# Side-chain changes in a nanobody against a Shouchella clausii NIPSNAP family protein

Target, a NIPSNAP family protein from Shouchella clausii: MPIYEVVSGQVILSKRQEFFRLHSEILLPIMKEIKIRPKLMMFTEIGWYGRFIDVYTYENLTDYESKTNILLAHPEIESYYQKIGEAVMGSIQIEIMRDLPYASDWVNNNEREN

Starting nanobody (numbered sequentially, as is the target): EVQLQASGGGLVQAGGSLRLSCAASGRILPSATMAWFRQAPGKEREFVTAIAKRFGFTSYTDSVKGRFTISRDNAKNTVYLEMNSLKPEDTAVYYCATVNGLNQDLIHLEGIYDYWGQGTQVTVSS

Structure prediction before any mutation:
Amino acid sequence: MPIYEVVSGQVILSKRQEFFRLHSEILLPIMKEIKIRPKLMMFTEIGWYGRFIDVYTYENLTDYESKTNILLAHPEIESYYQKIGEAVMGSIQIEIMRDLPYASDWVNNNEREN
Amino acid sequence: EVQLQASGGGLVQAGGSLRLSCAASGRILPSATMAWFRQAPGKEREFVTAIAKRFGFTSYTDSVKGRFTISRDNAKNTVYLEMNSLKPEDTAVYYCATVNGLNQDLIHLEGIYDYWGQGTQVTVSS
Repeated sequence: MPIYEVVSGQVILSKRQEFFRLHSEILLPIMKEIKIRPKLMMFTEIGWYGRFIDVYTYENLTDYESKTNILLAHPEIESYYQKIGEAVMGSIQIEIMRDLPYASDWVNNNEREN
Repeated sequence: EVQLQASGGGLVQAGGSLRLSCAASGRILPSATMAWFRQAPGKEREFVTAIAKRFGFTSYTDSVKGRFTISRDNAKNTVYLEMNSLKPEDTAVYYCATVNGLNQDLIHLEGIYDYWGQGTQVTVSS
């Protein structure tokens, strides 16, 4: 049964292009190497402008722990986090979530494979 | 099943320094936040500082900013609190706490932390 790491926060709007560049040029290539799979990566279209939500999926907590520890040990990661910290307003949340048992039939399991 | 062991407290003169340690065992996820709280005699427990394991983000209550520094050693699952320019009002039992997540807006609230250490006494004489 998969689990999800949900990372959310508020981007400083004047720095949003730097935020996007850091994700696309540094974070995502490292995650691809480690085989961390983004499920959703979203930014506000309408509402609280500048909010981002990133959802990563893992097979279980052991998979999450193993891959995330490799990520945190990567030589570029501390510099990336320092730079990204300058682009966010500091309302960052990290949650480990699971599918709700009552919702699994409503949520198409094949969507995880798109 | 996380266990926290706080150490490094003691008696120190005003203006002095101490370094506290909080060693964690059990399942500390990379998502974790580790925090220090303190409770002076006759007072409610209050937030001192916290650090996010993943980002190195830190937060400090105003009364300790510039005097206290939180740091972490992820390899040892240990958090340190370096306390400088100590004052008599810093006298308290210092507790470490952790949760396997981060909520930067609520980081100061003791109710979000799932695991607590036994505490270590810091006494600052005038």

All structures and binding outcomes here come from computed models, and none were measured.

## S31N + K53R + L102F + Q104W

In the nanobody's CDR1, Ser31 lay against target Tyr64 and made a backbone hydrogen bond with it, while Lys53 in CDR2 had no consistent partner. In CDR3, Leu102 and Gln104 paired backbone to backbone with target Ile94 and Ile92, respectively, and Gln104 also hydrogen-bonded to the main chain of Ser91 and Ile92.

Together, these changes sharply lowered predicted affinity. The variant had no reliable pose and was dropped. Tryptophan cannot reproduce glutamine's amide bonding, but any of the changes could have been responsible.

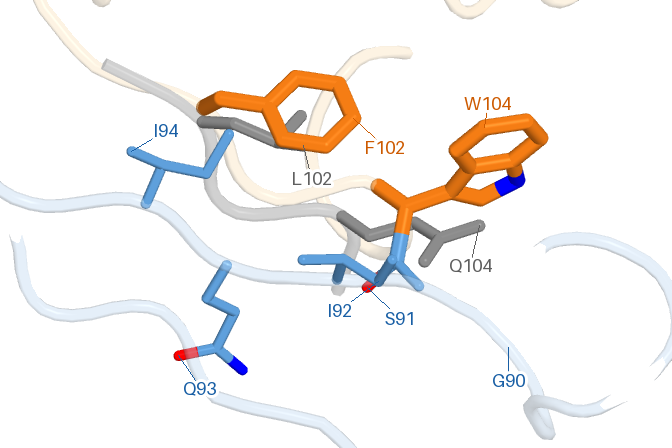
Q104W and L102F beside target Gly90 through Ile94, with old side chains in gray, new ones in orange and target residues in blue. Each close-up shows one of several predicted models, with close polar atoms joined by dashes; some don't hold up in repeat predictions, and the text doesn't count them.

## R54W

Binder Arg54, in CDR2, formed a salt bridge with target Glu5 and rested against Leu72 and Ile94.

According to the structural model, R54W greatly decreased binding, so arginine stayed. No convincing complex emerged. Tryptophan removed the charge facing Glu5, and its rigid ring probably fitted poorly where a flexible chain had been.

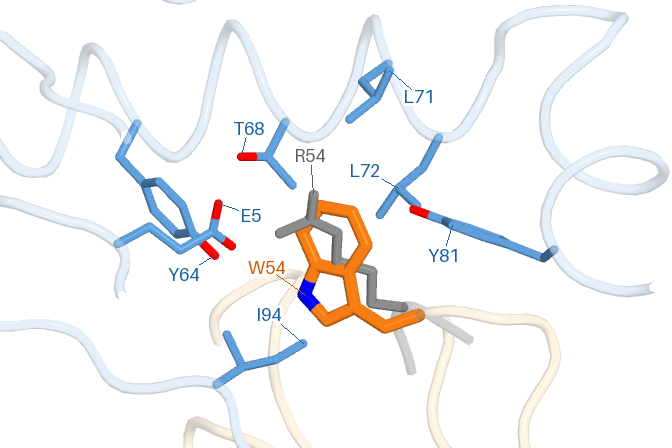
R54W with target Glu5, Leu72, Tyr81 and Ile94.

## R27A

Binder Arg27, in CDR1, met a target helix, touching Leu61, hydrogen-bonding to Thr62 and forming a salt bridge with Glu65.

Given R27A, the model expected diminished binding, and the change was discarded. Ala27 made no lasting contact. A methyl group has neither arginine's reach nor its charge, which likely explains the loss.

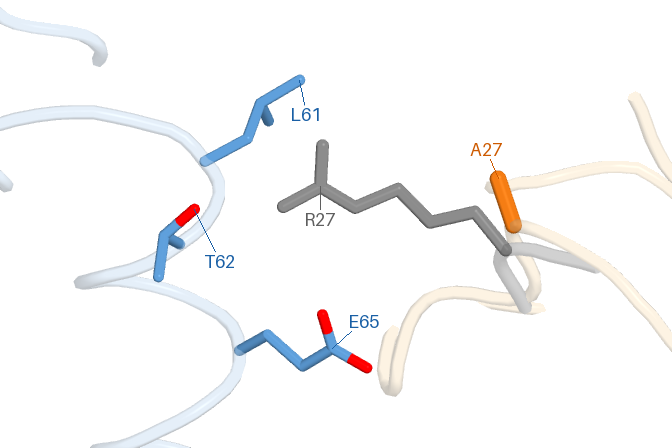
R27A with target Leu61, Thr62 and Glu65.

## R27I + L29Y + G101T + Q104Y

Binder Arg27 and Leu29 both met target Glu65. In CDR3, Gly101 only grazed target Ile94, while Gln104 lay along Gly90, Ser91 and Ile92.

With these changes, the modelled association seemed to deteriorate badly, and none were kept. The model could not place the nanobody with confidence. Losing Arg27 had already been costly alone, though the other changes may have added to the damage.

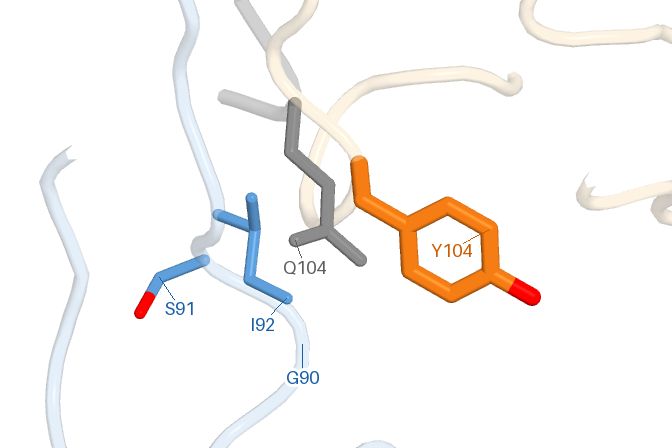
Q104Y with target Gly90, Ser91 and Ile92.

## R54K

This change kept a positive charge where binder Arg54 paired with target Glu5 and touched Leu72 and Ile94.

R54K raised predicted affinity, and the variant became the working design. Lys54 kept the salt bridge and nestled against Thr68, Leu72 and Tyr81. Nearby, binder Phe57 gained contact with target Gly85 and Ile92. Lysine's slimmer tip may have let CDR2 settle closer, with its methylenes against the largely hydrophobic surroundings.

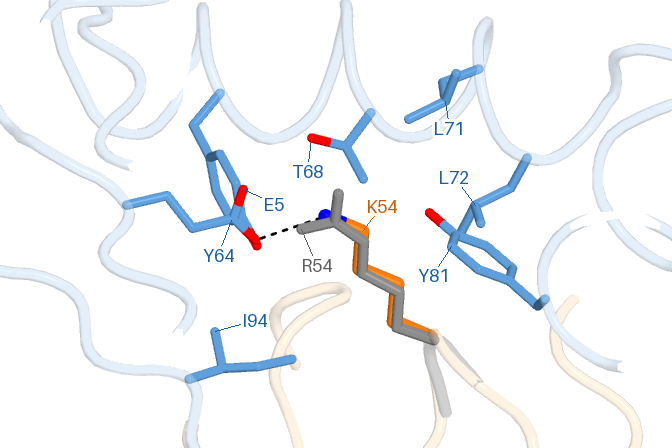
R54K with target Glu5, Thr68, Leu72 and Tyr81.

## S31G

In the working design, which now carried Lys54, binder Ser31 rested against target Ile94.

The structural model indicated that S31G decreased binding, so serine stayed. Gly31 only brushed target Tyr64. Removing the side chain probably left a small gap and may also have loosened CDR1.

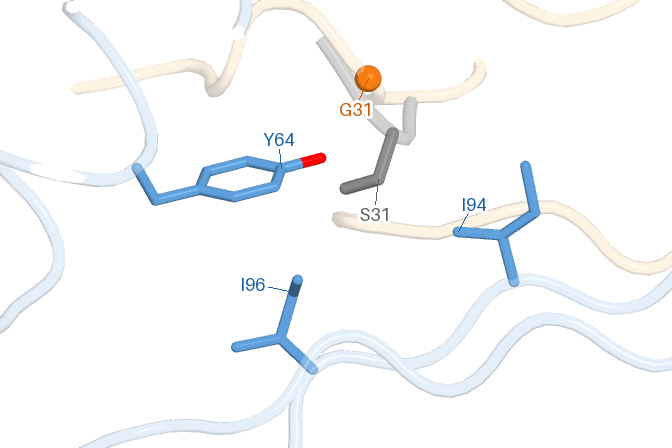
S31G with target Tyr64, Ile94 and Ile96.

## F55L + F57M + L102M + Q104D

In CDR2, binder Phe55 covered target Val7, Tyr81, Ile92 and Ile94, and Phe57 met Gly85 and Ile92. Leu102 and Gln104 ran alongside target Gly90 through Ile94.

For this set, the model expected greatly diminished binding, and it was rejected. No dependable pose was found. Removing aromatic rings could have thinned the hydrophobic packing, and aspartate cannot donate side-chain hydrogen bonds as glutamine does, but these effects were not separated.

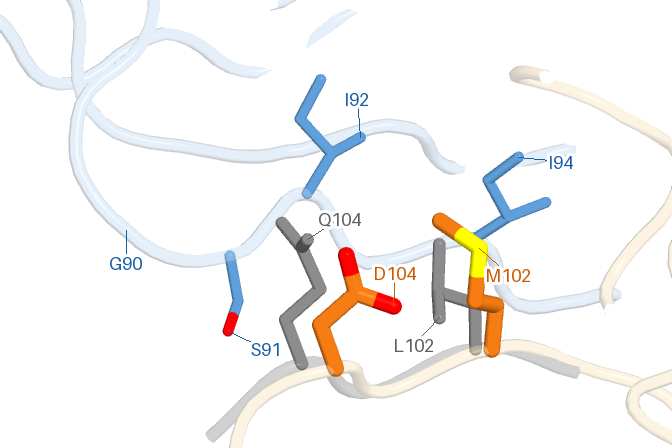
Q104D and L102M with target Gly90, Ser91, Ile92 and Ile94.

## R27L + F55Y + F57D + L102F

Binder Arg27 supplied the salt bridge to target Glu65, while Phe55, Phe57 and Leu102 all leaned on target Ile92.

The predicted association seemed to deteriorate severely, leaving the working design unchanged. The nanobody's placement became uncertain. Besides removing Arg27, the set brought a hydroxyl and a carboxylate to a greasy surface, where either could be costly to bury.

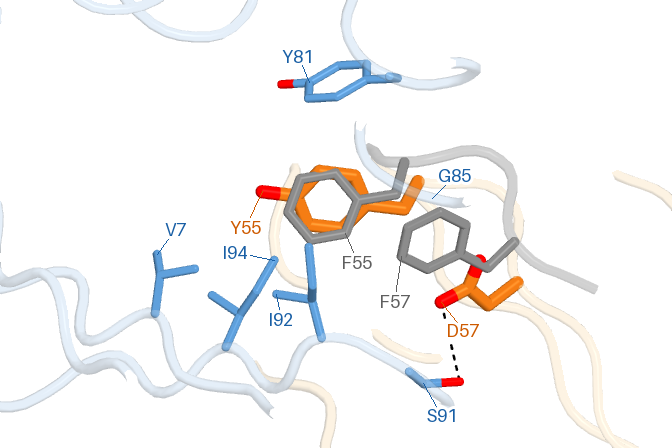
F55Y and F57D with target Val7, Tyr81, Gly85, Ile92 and Ile94.

## L102W

Binder Leu102 lay over target Ile92 and Ile94, with its backbone hydrogen-bonded to that of Ile94.

L102W lowered predicted affinity by a wide margin and was dropped. There was no trustworthy pose to inspect. The fused rings may have been too bulky to let the two backbones pair.

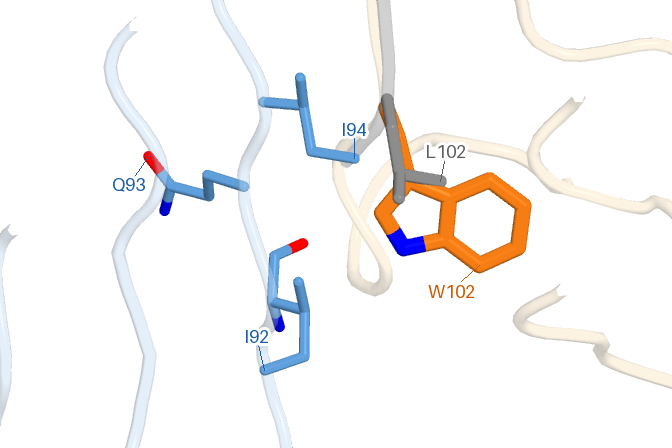
L102W with target Ile92, Gln93 and Ile94.

## N103G

Binder Asn103 touched target Gln93 and sat between the CDR3 residues that paired with the target backbone.

According to the model, N103G greatly decreased binding, so asparagine stayed. The complex no longer had a well-defined pose. That modest side-chain contact hardly explains so large a loss; glycine may instead have made this segment too flexible.

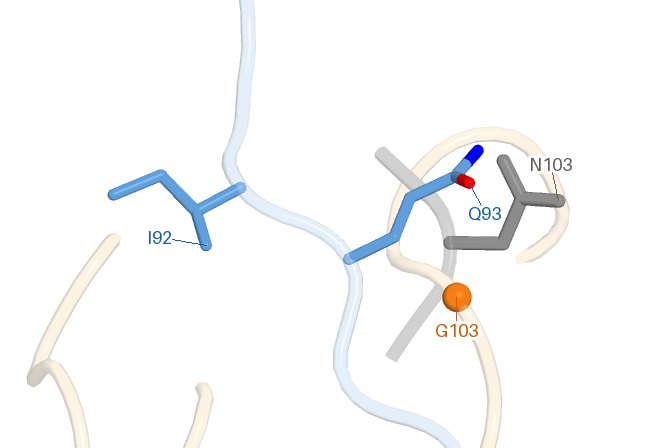
N103G with target Ile92 and Gln93.

## F57V + L102F + N103D + I112A

Binder Phe57 met target Gly85 and Ile92, Leu102 covered Ile92 and Ile94, and Asn103 touched Gln93. Ile112, later in CDR3, had no regular target contact.

Given these changes, the model expected much weaker binding, and they were discarded. Phe102 preserved leucine's contacts and Asp103 gained a hydrogen bond to Gln93. However, Val57 lost steady contact, and Gln104 lost hydrogen bonds to the backbone of target Ser91 and Ile92. Those losses plausibly outweighed the new bond.

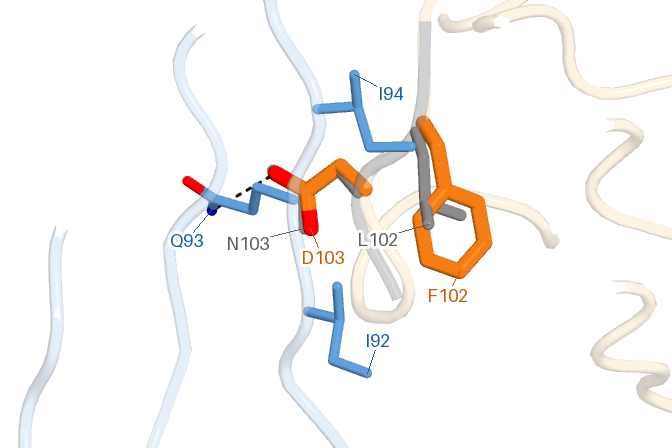
L102F and N103D with target Ile92, Gln93 and Ile94.

## S31R

This change put a long, charged side chain in place of binder Ser31, which sat against target Ile94.

With S31R, the modelled association seemed to deteriorate sharply, and serine was retained. No credible pose remained. Arginine probably crowded the site, and its charge may have competed with binder Lys54 near target Glu5.

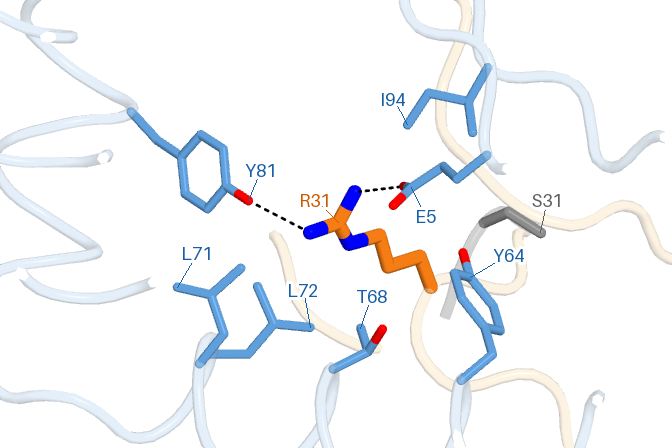
S31R with target Glu5, Tyr64, Thr68 and Ile94.

## S31V + F57W + L102F + N103S

Binder Ser31 touched target Ile94, Phe57 met Gly85 and Ile92, Leu102 covered Ile92 and Ile94, and Asn103 lay against Gln93.

This combination lowered predicted affinity and was set aside. Val31, Trp57 and Phe102 kept their predecessors' partners, but Ser103 only skimmed Ile92 and Gln93, and binder Phe55 lost contact with Ile92. The fit may have loosened, though no single change could be blamed.

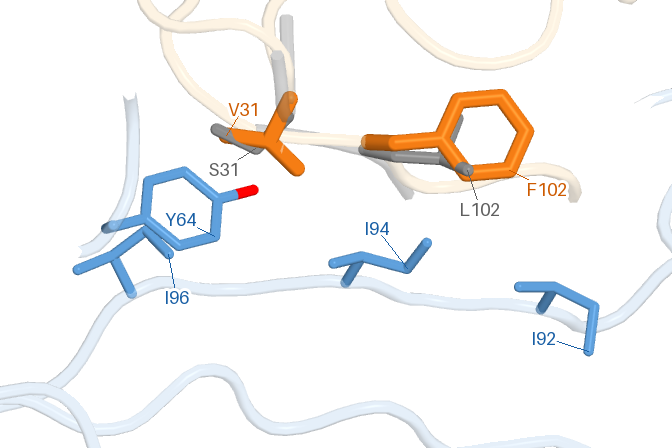
L102F and S31V with target Tyr64, Ile92, Ile94 and Ile96.

## F57W

Here the only change was to binder Phe57, whose ring lay against Gly85 in a target helix and Ile92 in a loop.

In the structural model, F57W increased binding, and it joined Lys54 in the working design. Trp57 kept both contacts, reached Ile84 and hydrogen-bonded to the backbone of Tyr81. The indole likely helped by offering both a broader face and an NH donor. Its benefit had been hidden in the preceding combination.

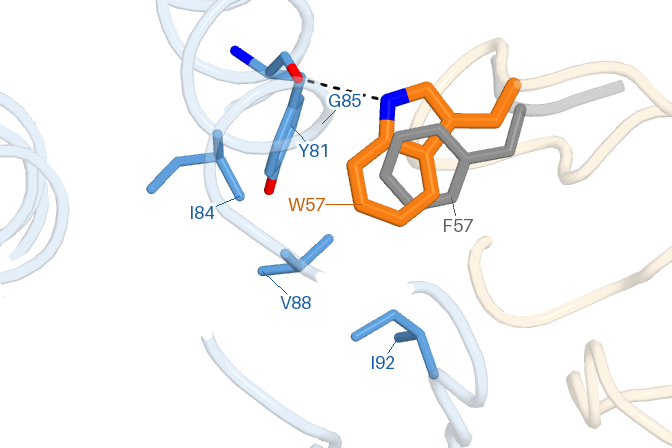
F57W with target Tyr81, Ile84, Gly85 and Ile92.

## L102F + N103Q + L106R + H108G

All these changes fell in CDR3. Binder Leu102 met target Ile92 and Ile94 and Asn103 touched Gln93, while Leu106 and His108 had no consistent target partners.

Given this set, the model expected improved binding, and the whole set entered the working design. Phe102 kept the backbone bond with Ile94 and spread across Ile92, Gln93 and Ile94. Gln103 made only glancing contact, Arg106 and Gly108 made no steady contact, and binder Asp105 lost its hydrogen bond to target Ser91. Broader packing or a change in loop shape might account for the gain. Phe102 was never tried alone and had also appeared in poorer variants, so the credit belongs to the set.

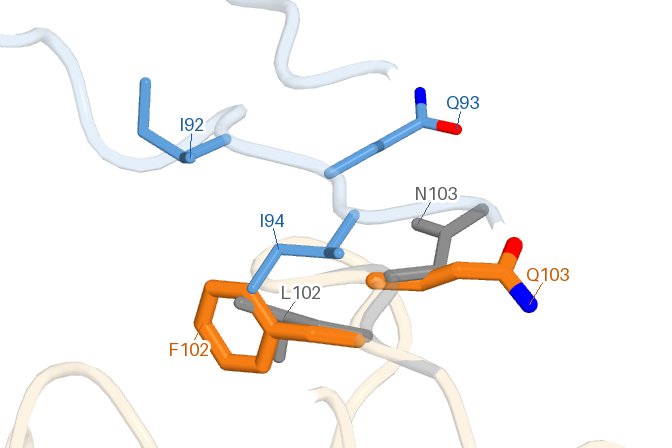
L102F and N103Q with target Ile92, Gln93 and Ile94.

## K54L

Binder Lys54 paired with target Glu5 while lying against Thr68, Leu72, Tyr81 and Ile94.

With K54L, the predicted association seemed to deteriorate, so lysine stayed. Leu54 still touched Leu72 and Tyr81, but the salt bridge was gone. Binder Phe55 also lost contact with Ile92 and Ile94, and Trp57 lost its bond to Tyr81. This suggests that lysine helped position the rest of CDR2.

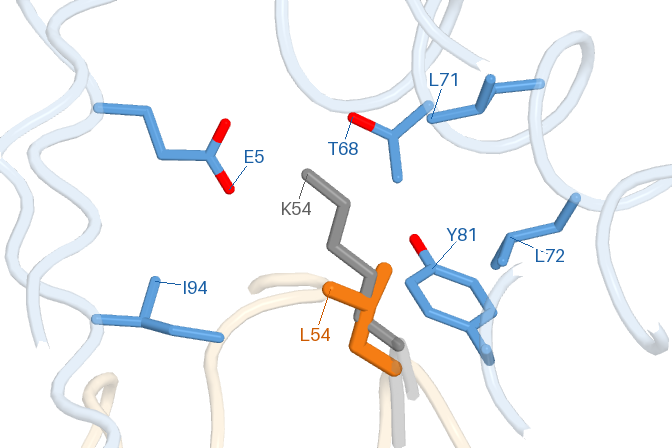
K54L with target Glu5, Leu72, Tyr81 and Ile94.

## R27K + L29M + P30Y + S31A

These CDR1 residues lined a target helix. Arg27 engaged Leu61, Thr62 and Glu65; Leu29 touched Leu61 and Glu65; and Pro30 met Tyr64, Glu65 and Thr68. Ser31 made a backbone hydrogen bond with Tyr64 and also touched Ile94 and Ile96.

The changes lowered predicted affinity steeply and were not kept. The model settled on no reliable pose. Swapping a compact, rigid proline for tyrosine could have distorted the loop, but that change was not isolated.

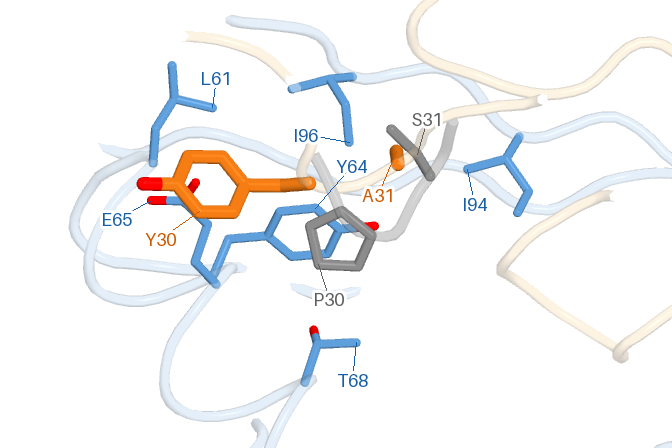
P30Y and S31A, overlaid on the earlier design's pose, with target Tyr64, Glu65, Thr68 and Ile94.

## Q104R

Binder Gln104 lay along target Gly90, Ser91 and Ile92. It paired backbone to backbone with Ile92 and made further hydrogen bonds to the main chain of Ser91 and Ile92.

According to the model, Q104R decreased binding, and glutamine stayed. Arg104 retained the backbone pairing and touched Gly90 and Ile92, while binder Asp105 picked up contact with Gly90, but the further hydrogen bonds disappeared. Glutamine's amide can both donate and accept, which probably suited this exposed backbone better.

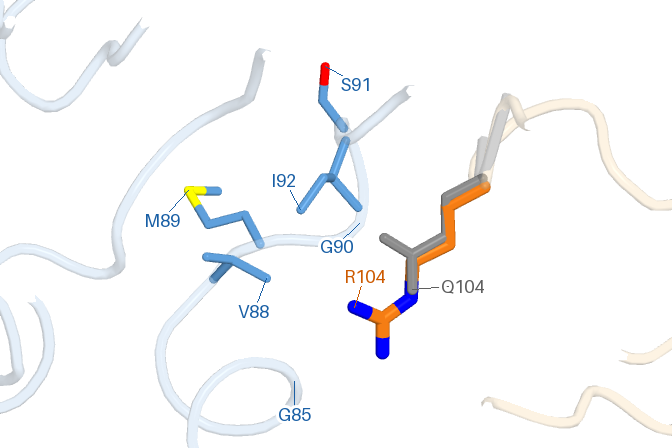
Q104R with target Gly90, Ser91 and Ile92.

## The resulting design

The best design carried R54K + F57W + L102F + N103Q + L106R + H108G. It was predicted to bind far better than the starting nanobody, with a confidently modelled interface.

Final sequence: EVQLQASGGGLVQAGGSLRLSCAASGRILPSATMAWFRQAPGKEREFVTAIAKKFGWTSYTDSVKGRFTISRDNAKNTVYLEMNSLKPEDTAVYYCATVNGFQQDRIGLEGIYDYWGQGTQVTVSS

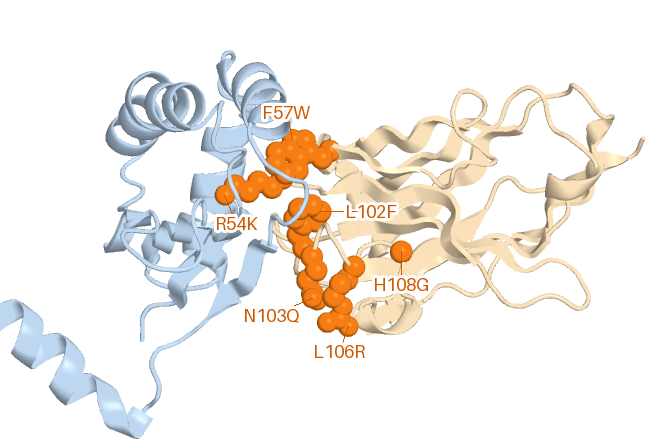
The whole final complex, with the target in pale blue, the binder in pale orange and side chains that differ from the start as orange spheres.

## What this target wants from a binder

In CDR1, the predictions favored Arg27 facing target Thr62 and Glu65, and a small side chain at 31, where serine beat both glycine and arginine. Leu29 and Pro30 lined the same helix, but were only changed in combinations.

In CDR2, they favored a slim, positive lysine at 54 to reach target Glu5, Phe55 over Tyr81, Ile92 and Ile94, and a tryptophan at 57 that could both pack and hydrogen-bond. Phe55 was never replaced alone, so its case rests mainly on its contacts.

In CDR3, they favored backbone pairing with target Ile92 and Ile94, supported by leucine or phenylalanine at 102 and glutamine at 104.

The predictions argued against removing the charge at 27 or 54, placing tryptophan at 54 or 102, putting glycine at 103, and giving up the amide at 104.